# A helical minibinder against a metal transporter ATPase

A loop tyrosine, able both to pack with its ring and to form hydrogen bonds with its hydroxyl, was the most distinctive residue of the binding site. It belonged to the ATPase component of an ABC-type Mn2+/Zn2+ transport system from Lactococcus chungangensis, the target of an 80-residue minibinder.

Target sequence: MRIFREVTFEIEHTKILDNVNLDIDSGINILQGKNGVGKSTLLKIILGMIPLEKGKILVHDKMGYVPDSSELYFGELTPQNLFTLLCDESQNKVKSVETMEKFINIFEFDSSILNKRIKKLSLGQIKKVMIVAGHLNVSSLILMDEPFSGLDSESLNRFIEFLNQSDITYLIVSHEMDISSLIVVNHFVLQSGKIEYFNE

Starting binder: MSRIDRFLASAERAYFARILFSAFKRAVKRGDKERALFLLRALILLLEDFDDGFFGNPKTREEARKIFSEAIRIIDKLFS

Predicted complex (target, then binder):
Amino acid sequence: MRIFREVTFEIEHTKILDNVNLDIDSGINILQGKNGVGKSTLLKIILGMIPLEKGKILVHDKMGYVPDSSELYFGELTPQNLFTLLCDESQNKVKSVETMEKFINIFEFDSSILNKRIKKLSLGQIKKVMIVAGHLNVSSLILMDEPFSGLDSESLNRFIEFLNQSDITYLIVSHEMDISSLIVVNHFVLQSGKIEYFNE
Amino acid sequence: MSRIDRFLASAERAYFARILFSAFKRAVKRGDKERALFLLRALILLLEDFDDGFFGNPKTREEARKIFSEAIRIIDKLFS
């Protein structure tokens, strides 16, 4: 799957991306790099959040998105409010509801968490909520920004098991993290505005 | 928080606002008034949380204002 071609992006005379191409394969694709290197910016460019002057985005299908939640966007909603909203707006409501129910079991959400305002949840609980939300549009491609950071070990293991069994294609951004149990089809490193491929 | 971080956060908030607004427009088209009002409230709350004093990113602030203005015009149509 071709994601983009010849993309250059610059903020305040710093080239975050310098004439880069990106192709991914079906399955789990990992993009690694140091914090502040431009990993989150790359995802936002793919999602069309940031307009490009140079290069072309080639993926146009609806995508799921799991942000690195340094900002709180739905603080006054409950997880139940957010999940219901996203299921109702999905192209496939039946599969969206099934996905929601599976994640409620994976992350062990109970009614007290589902009915509490998101701004009142712990950072780890907010991460879990946003992971679920990113799956509810039932897309074949999901972009995730630091989705493993802040998860307890049991939730992390269950989530990895789900990812390894999923038919969804993922592009996951992570800083220098080695998750040996994750079955990865491509490893990329973003450094100095360039992407290097480290395939198995 | 750096200017680059504020720029990126503003863009992400506008992205989520567009999702809520798209859902709101669809609810209005279907005549689902209860759902349209729920989505409008969610959109207003998201945009209220957006106020960082100067909106960090002028382009994203203009986008948010366009979304809000269009939502108001849709509400006016509902009362006609």

All structures and effects described here were computed, with every verdict resting on a modelled interface and none on an assay.

That tyrosine, target Y73, met binder E12, R13 and F16 in helix 1 and L46 in helix 2. Helix 1 also ran along the target's I11, K44, M49, I50, Y65 and F74, while helix 2 faced its E76, L77, N81, L85 and D88. All mutations were in the binder, and each variant was compared with its parent, the best design up to that point.

## Around the target's Y73 loop

The first variant combined L to K at position 20 with R to E at position 30, and was predicted to diminish binding. Within helix 1, K20 still rested on target F74 and added a hydrogen bond to the backbone of Y73, while E30 gave up the arginine's faint contact with target E89. Helix 2 lost its packing against the target's E76, N81 and L85, which may have outweighed the new bond. Neither mutation could be blamed individually.

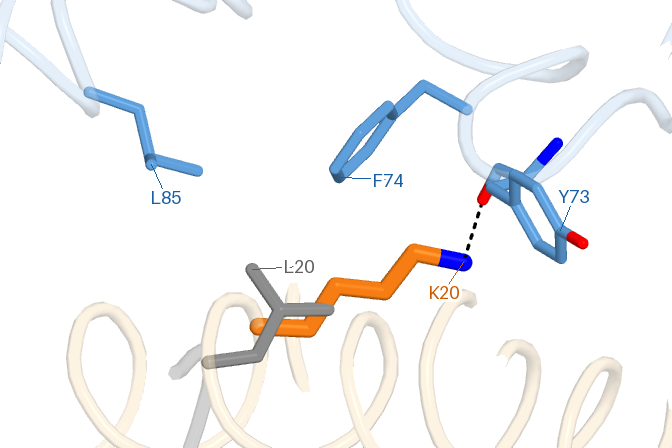
L to K at position 20 near target Y73, F74 and L85, with the old side chain gray, the new one orange and target residues blue. In every panel, a dashed line is a polar contact in that particular model; a bond that most other predictions lack is treated as absent in the text.

L to E at position 20, paired with L to I at position 46, left the modelled interface about level. Glutamate still packed against target F74, presumably through its methylene groups, but I46 no longer held target Y73. Binder I19 reached F74 and R30 formed a salt bridge with target D88, perhaps offsetting lost packing by binder F7 and R13.

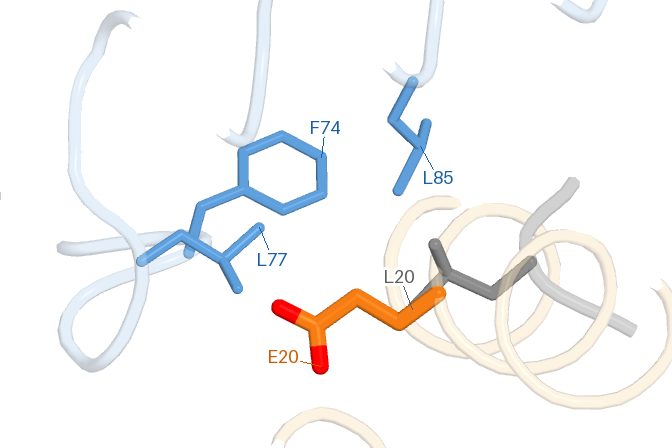
L to E at position 20, beside target F74, L77 and L85.

Changing R to L at position 13 had little effect on predicted binding. Leucine kept the packing against target Y73 but could not form the salt bridge to target E71, suggesting that this charge pair contributed little.

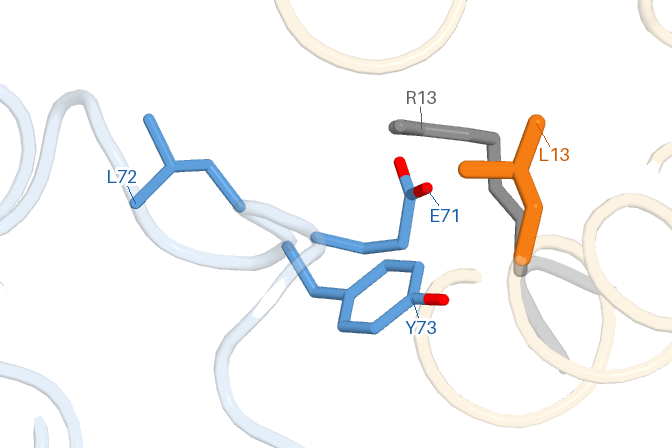
R to L at position 13, with target E71, L72 and Y73.

With F to M at position 38, the modelled interface improved. This helix 2 residue touched target L77 and N81 both before and after, and binder R13 actually slipped off Y73, so the contacts alone did not explain the gain. Flexible methionine may have fitted the surface better than a rigid ring. This variant became the parent.

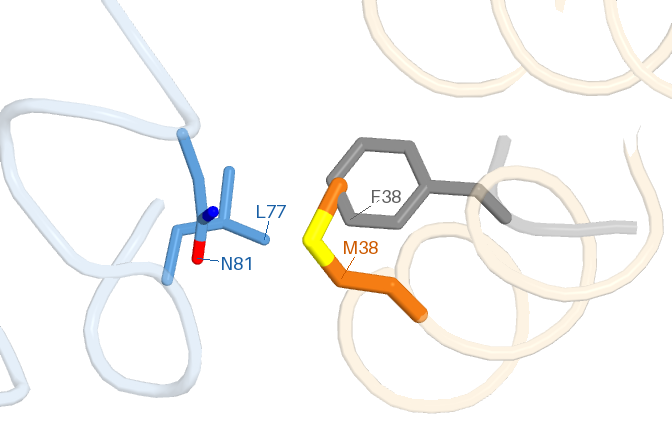
F to M at position 38, against target L77 and N81.

R to K at position 13 made no appreciable difference to predicted binding. Despite keeping the positive charge, lysine traded the salt bridge with target E71 for packing on Y73. As with leucine, the ion pair appeared dispensable.

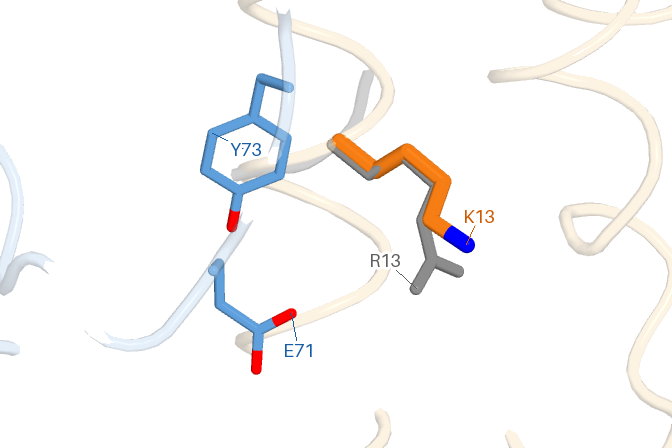
K replacing R at position 13, near target E71 and Y73.

## The surface around target M49 and Y65

The modelled interface deteriorated when Y to L at position 15 was combined with L to V at position 45. In helix 1, the tyrosine had spanned target L47, M49 and Y65, whereas leucine reached only M49. V45 in helix 2 still met target E76, and binder I4 lost contact with the target's E12. Removal of the broad aromatic ring was the likelier cause, although it was not tested alone.

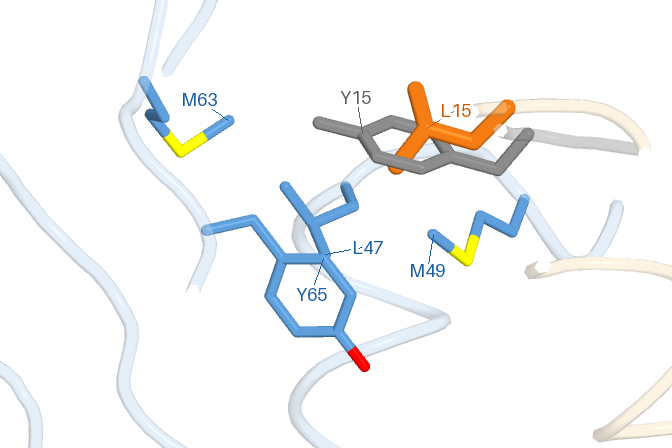
Y to L at position 15, among target L47, M49, M63 and Y65.

A to V at position 11, together with I to L at position 74, was predicted to boost binding. Valine presented more nonpolar surface to target M49, which the alanine had already touched, while position 74 in helix 3 had no stable target contact in either form. Binder L8 left target I50, and R13 lost its salt bridge to E71. Snugger packing on M49 was plausible, but an indirect effect of helix 3 could not be excluded. Both mutations were carried forward.

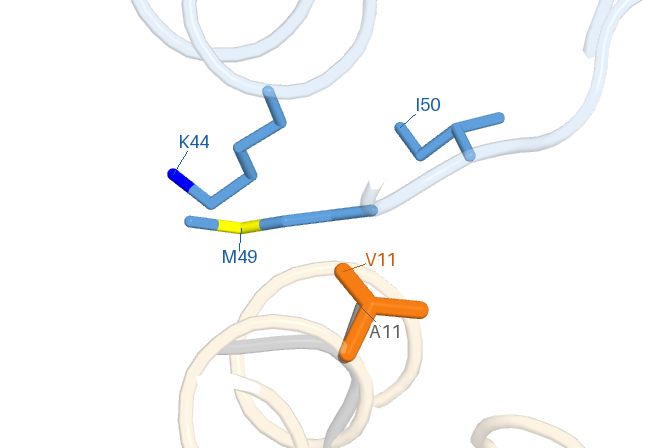
A to V at position 11, with target K44, M49 and I50.

Combining E to R at position 12 with Y to H at position 15 was predicted to diminish binding sharply. The complex could no longer be modelled with confidence, so the new contacts were unknown. In the parent, binder E12 had formed a salt bridge with target K44 and hydrogen bonds with Y65 and Y73, while Y15 had covered target M49 and Y65. Arginine would bring a positive charge toward K44 and could not accept those hydrogen bonds, and histidine is smaller and more polar than tyrosine. Either or both could have caused the damage.

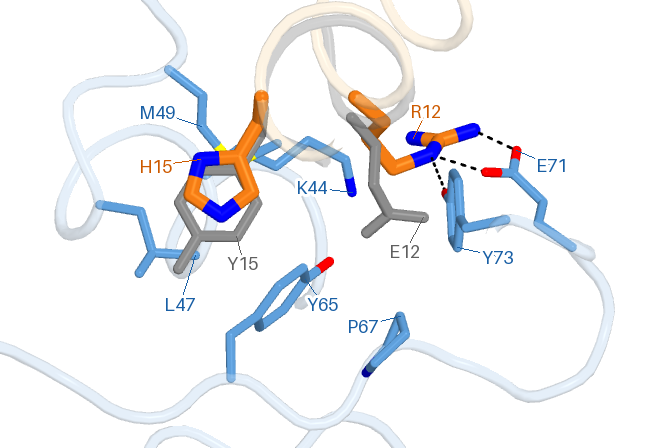
E to R at position 12 and Y to H at position 15, with target residues including K44, M49, Y65 and Y73.

## The target's L85 and E89 edge

The modelled interface improved with A to I at position 23 and L to A at position 45. The larger I23 in helix 1 stayed against target E89 but lost the alanine's contact with L85, and A45 only grazed target E76. Meanwhile, binder M38 gained L85. Adding bulk at one site and trimming it at another may have let the helices settle more favorably, though the contributions could not be separated. The pair passed into the parent.

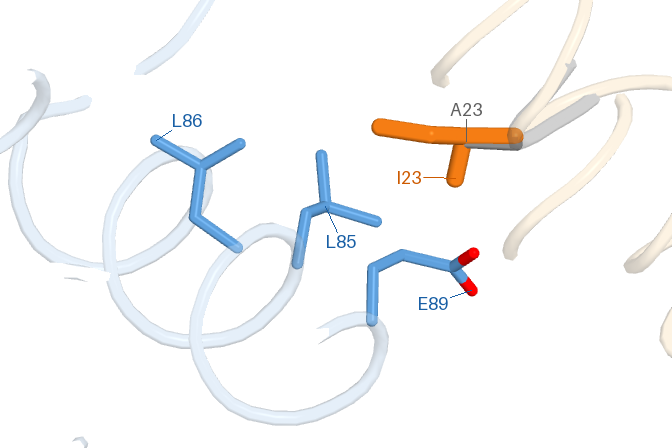
A to I at position 23, facing target L85, L86 and E89.

Predicted binding held steady after A to L at position 14 and L to V at position 39. Position 14 in helix 1 engaged the target in neither form. Valine in helix 2 preserved the contact with target L85, which binder I23 now also reached, so a shorter hydrophobic side chain seemed sufficient.

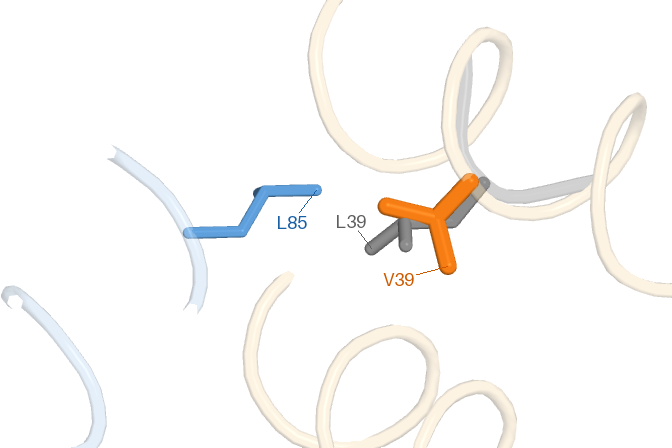
L to V at position 39, next to target L85.

R to N at position 30 was essentially neutral in the model. The arginine had only brushed target E89, so little was apparently lost when the shorter, uncharged asparagine made no lasting contact.

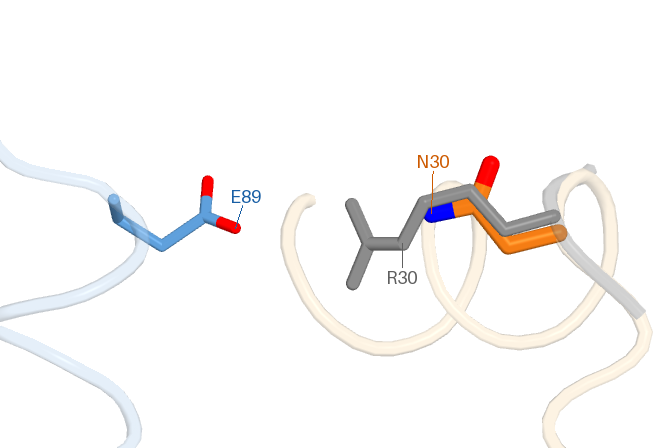
R to N at position 30, shown with target E89.

## The rim and the positions beyond it

A variant carrying A to I at position 17 and T to V at position 60 matched the parent in predicted binding. Neither site, in helices 1 and 3 respectively, had a steady partner on the target before or after, so the added hydrophobicity probably went unused.

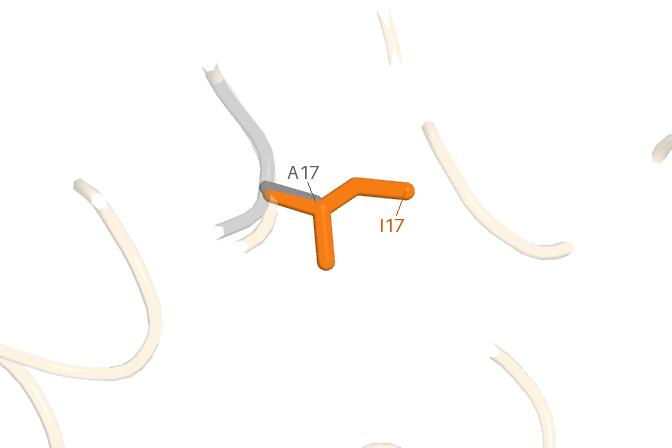
A to I at position 17, with no target residue close enough to draw.

Little changed in the modelled interface with F to Y at position 7 and R to N at position 41. The helix 1 ring remained on target I50, while asparagine in helix 2, like the arginine before it, merely skimmed target E76.

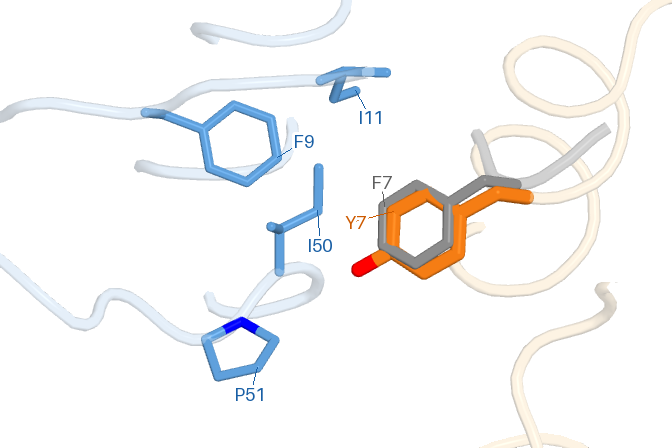
F to Y at position 7, near target F9, I11, I50 and P51.

R to K at position 65 left predicted binding much as it was. This exchange in helix 3 conserved the charge, and neither side chain made a persistent contact with the target.

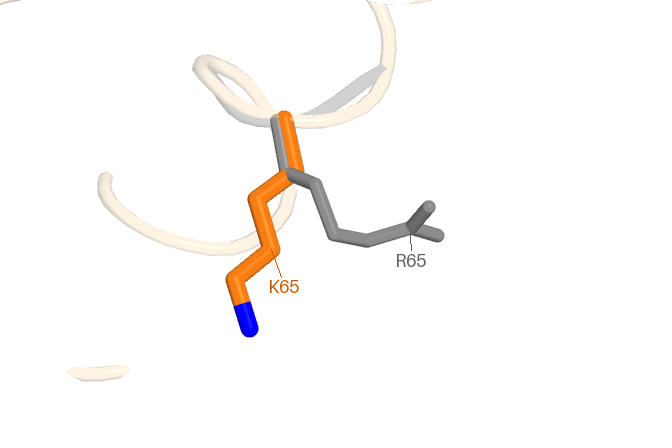
R to K at position 65, where no target residue lies near enough to be shown.

On its own, F to Y at position 7 was also neutral in the model. Both rings packed against target I50, and the added hydroxyl seemed to bring neither benefit nor cost.

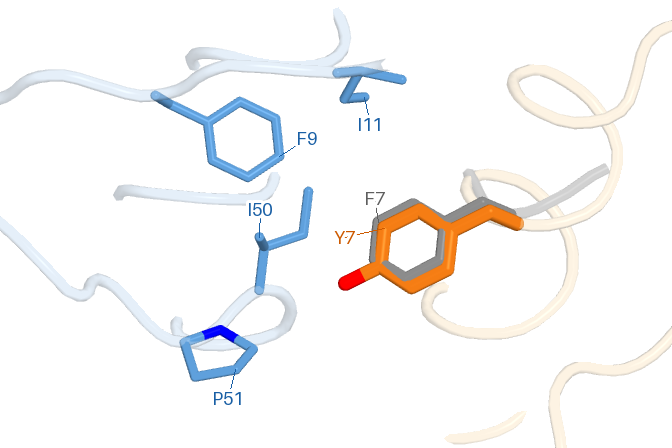
Y replacing F at position 7, beside target F9, I11, I50 and P51.

R to Y at position 30 with L to A at position 46 produced no clear shift in predicted binding. Y30 found no stable target partner, and A46 retained only a trace of the leucine's packing on target Y73. Together with the earlier isoleucine variant, this suggested that the contact was secondary.

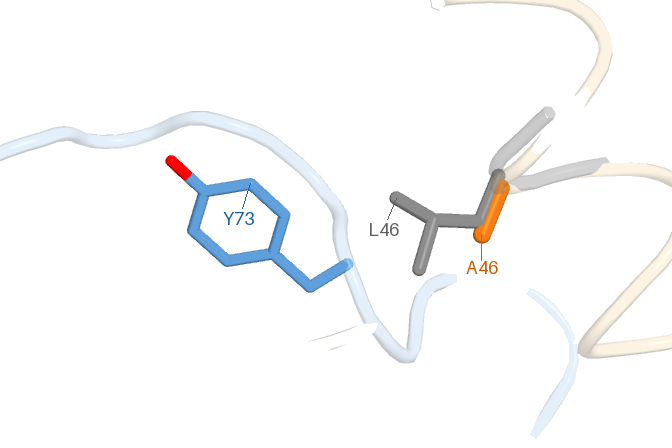
L to A at position 46, opposite target Y73.

The modelled interface was largely unaffected by R to E at positions 3 and 30. Binder E3 placed a negative charge near the target's E12, which the arginine had scarcely touched, and E30 lost the marginal contact with target E89. Solvent may have screened the repulsion at this edge. The tolerance of E30 also pointed, tentatively, to K20 as the liability in the first variant.

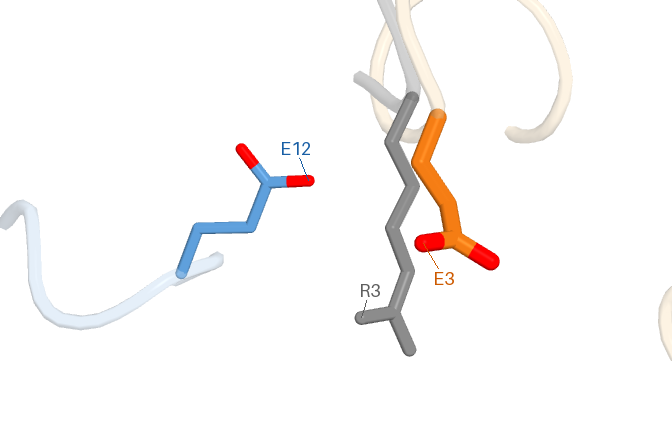
R to E at position 3, near the target's E12.

## The complex as a whole

The best design carried F to M at position 38, A to V at position 11, I to L at position 74, A to I at position 23 and L to A at position 45. Its interface was modelled confidently, and its predicted binding far exceeded that of the starting design.

Final binder: MSRIDRFLASVERAYFARILFSIFKRAVKRGDKERALMLLRALIALLEDFDDGFFGNPKTREEARKIFSEAIRLIDKLFS

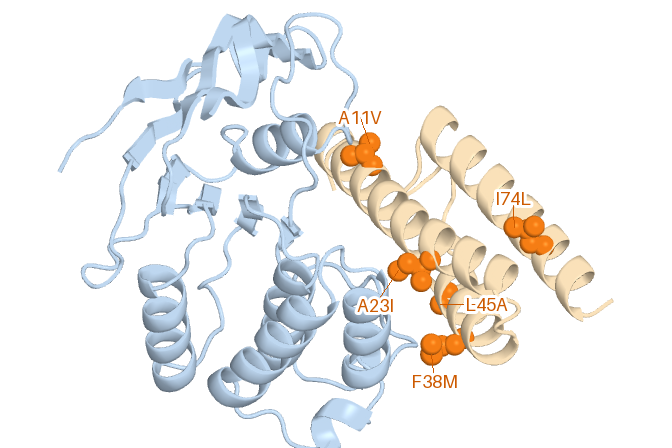
The final complex, with the target pale blue, the binder pale orange and side chains that differ from the start as orange spheres.

## What the target asked of a binder

The predictions favored an acidic residue at binder position 12, meeting target K44, Y65 and Y73, and a large aromatic at position 15, covering target M49 and Y65. Binder F16 lay against the target's Y65, P67, Y73, F74 and M130 and looked central, although it was never mutated. The salt bridges from binder R26 to target E89 and from R35 to D88 were likewise present but untested.

Around this core, the models favored well-fitted nonpolar side chains. Methionine at position 38, lying on target L77, N81 and L85, was the only gain traced to a single mutation. V11 on target M49 and I23 on target E89 each arrived with a partner, L74 and A45 respectively. Binder positions 3, 7, 13, 30, 39, 41 and 46 tolerated substitution without clear gain, as did the noncontacting positions 14, 17, 60 and 65.

The predictions argued against lysine at position 20, against shrinking the ring at position 15 and, most strongly, against the variant that also reversed the charge at position 12, although each warning came from paired mutations.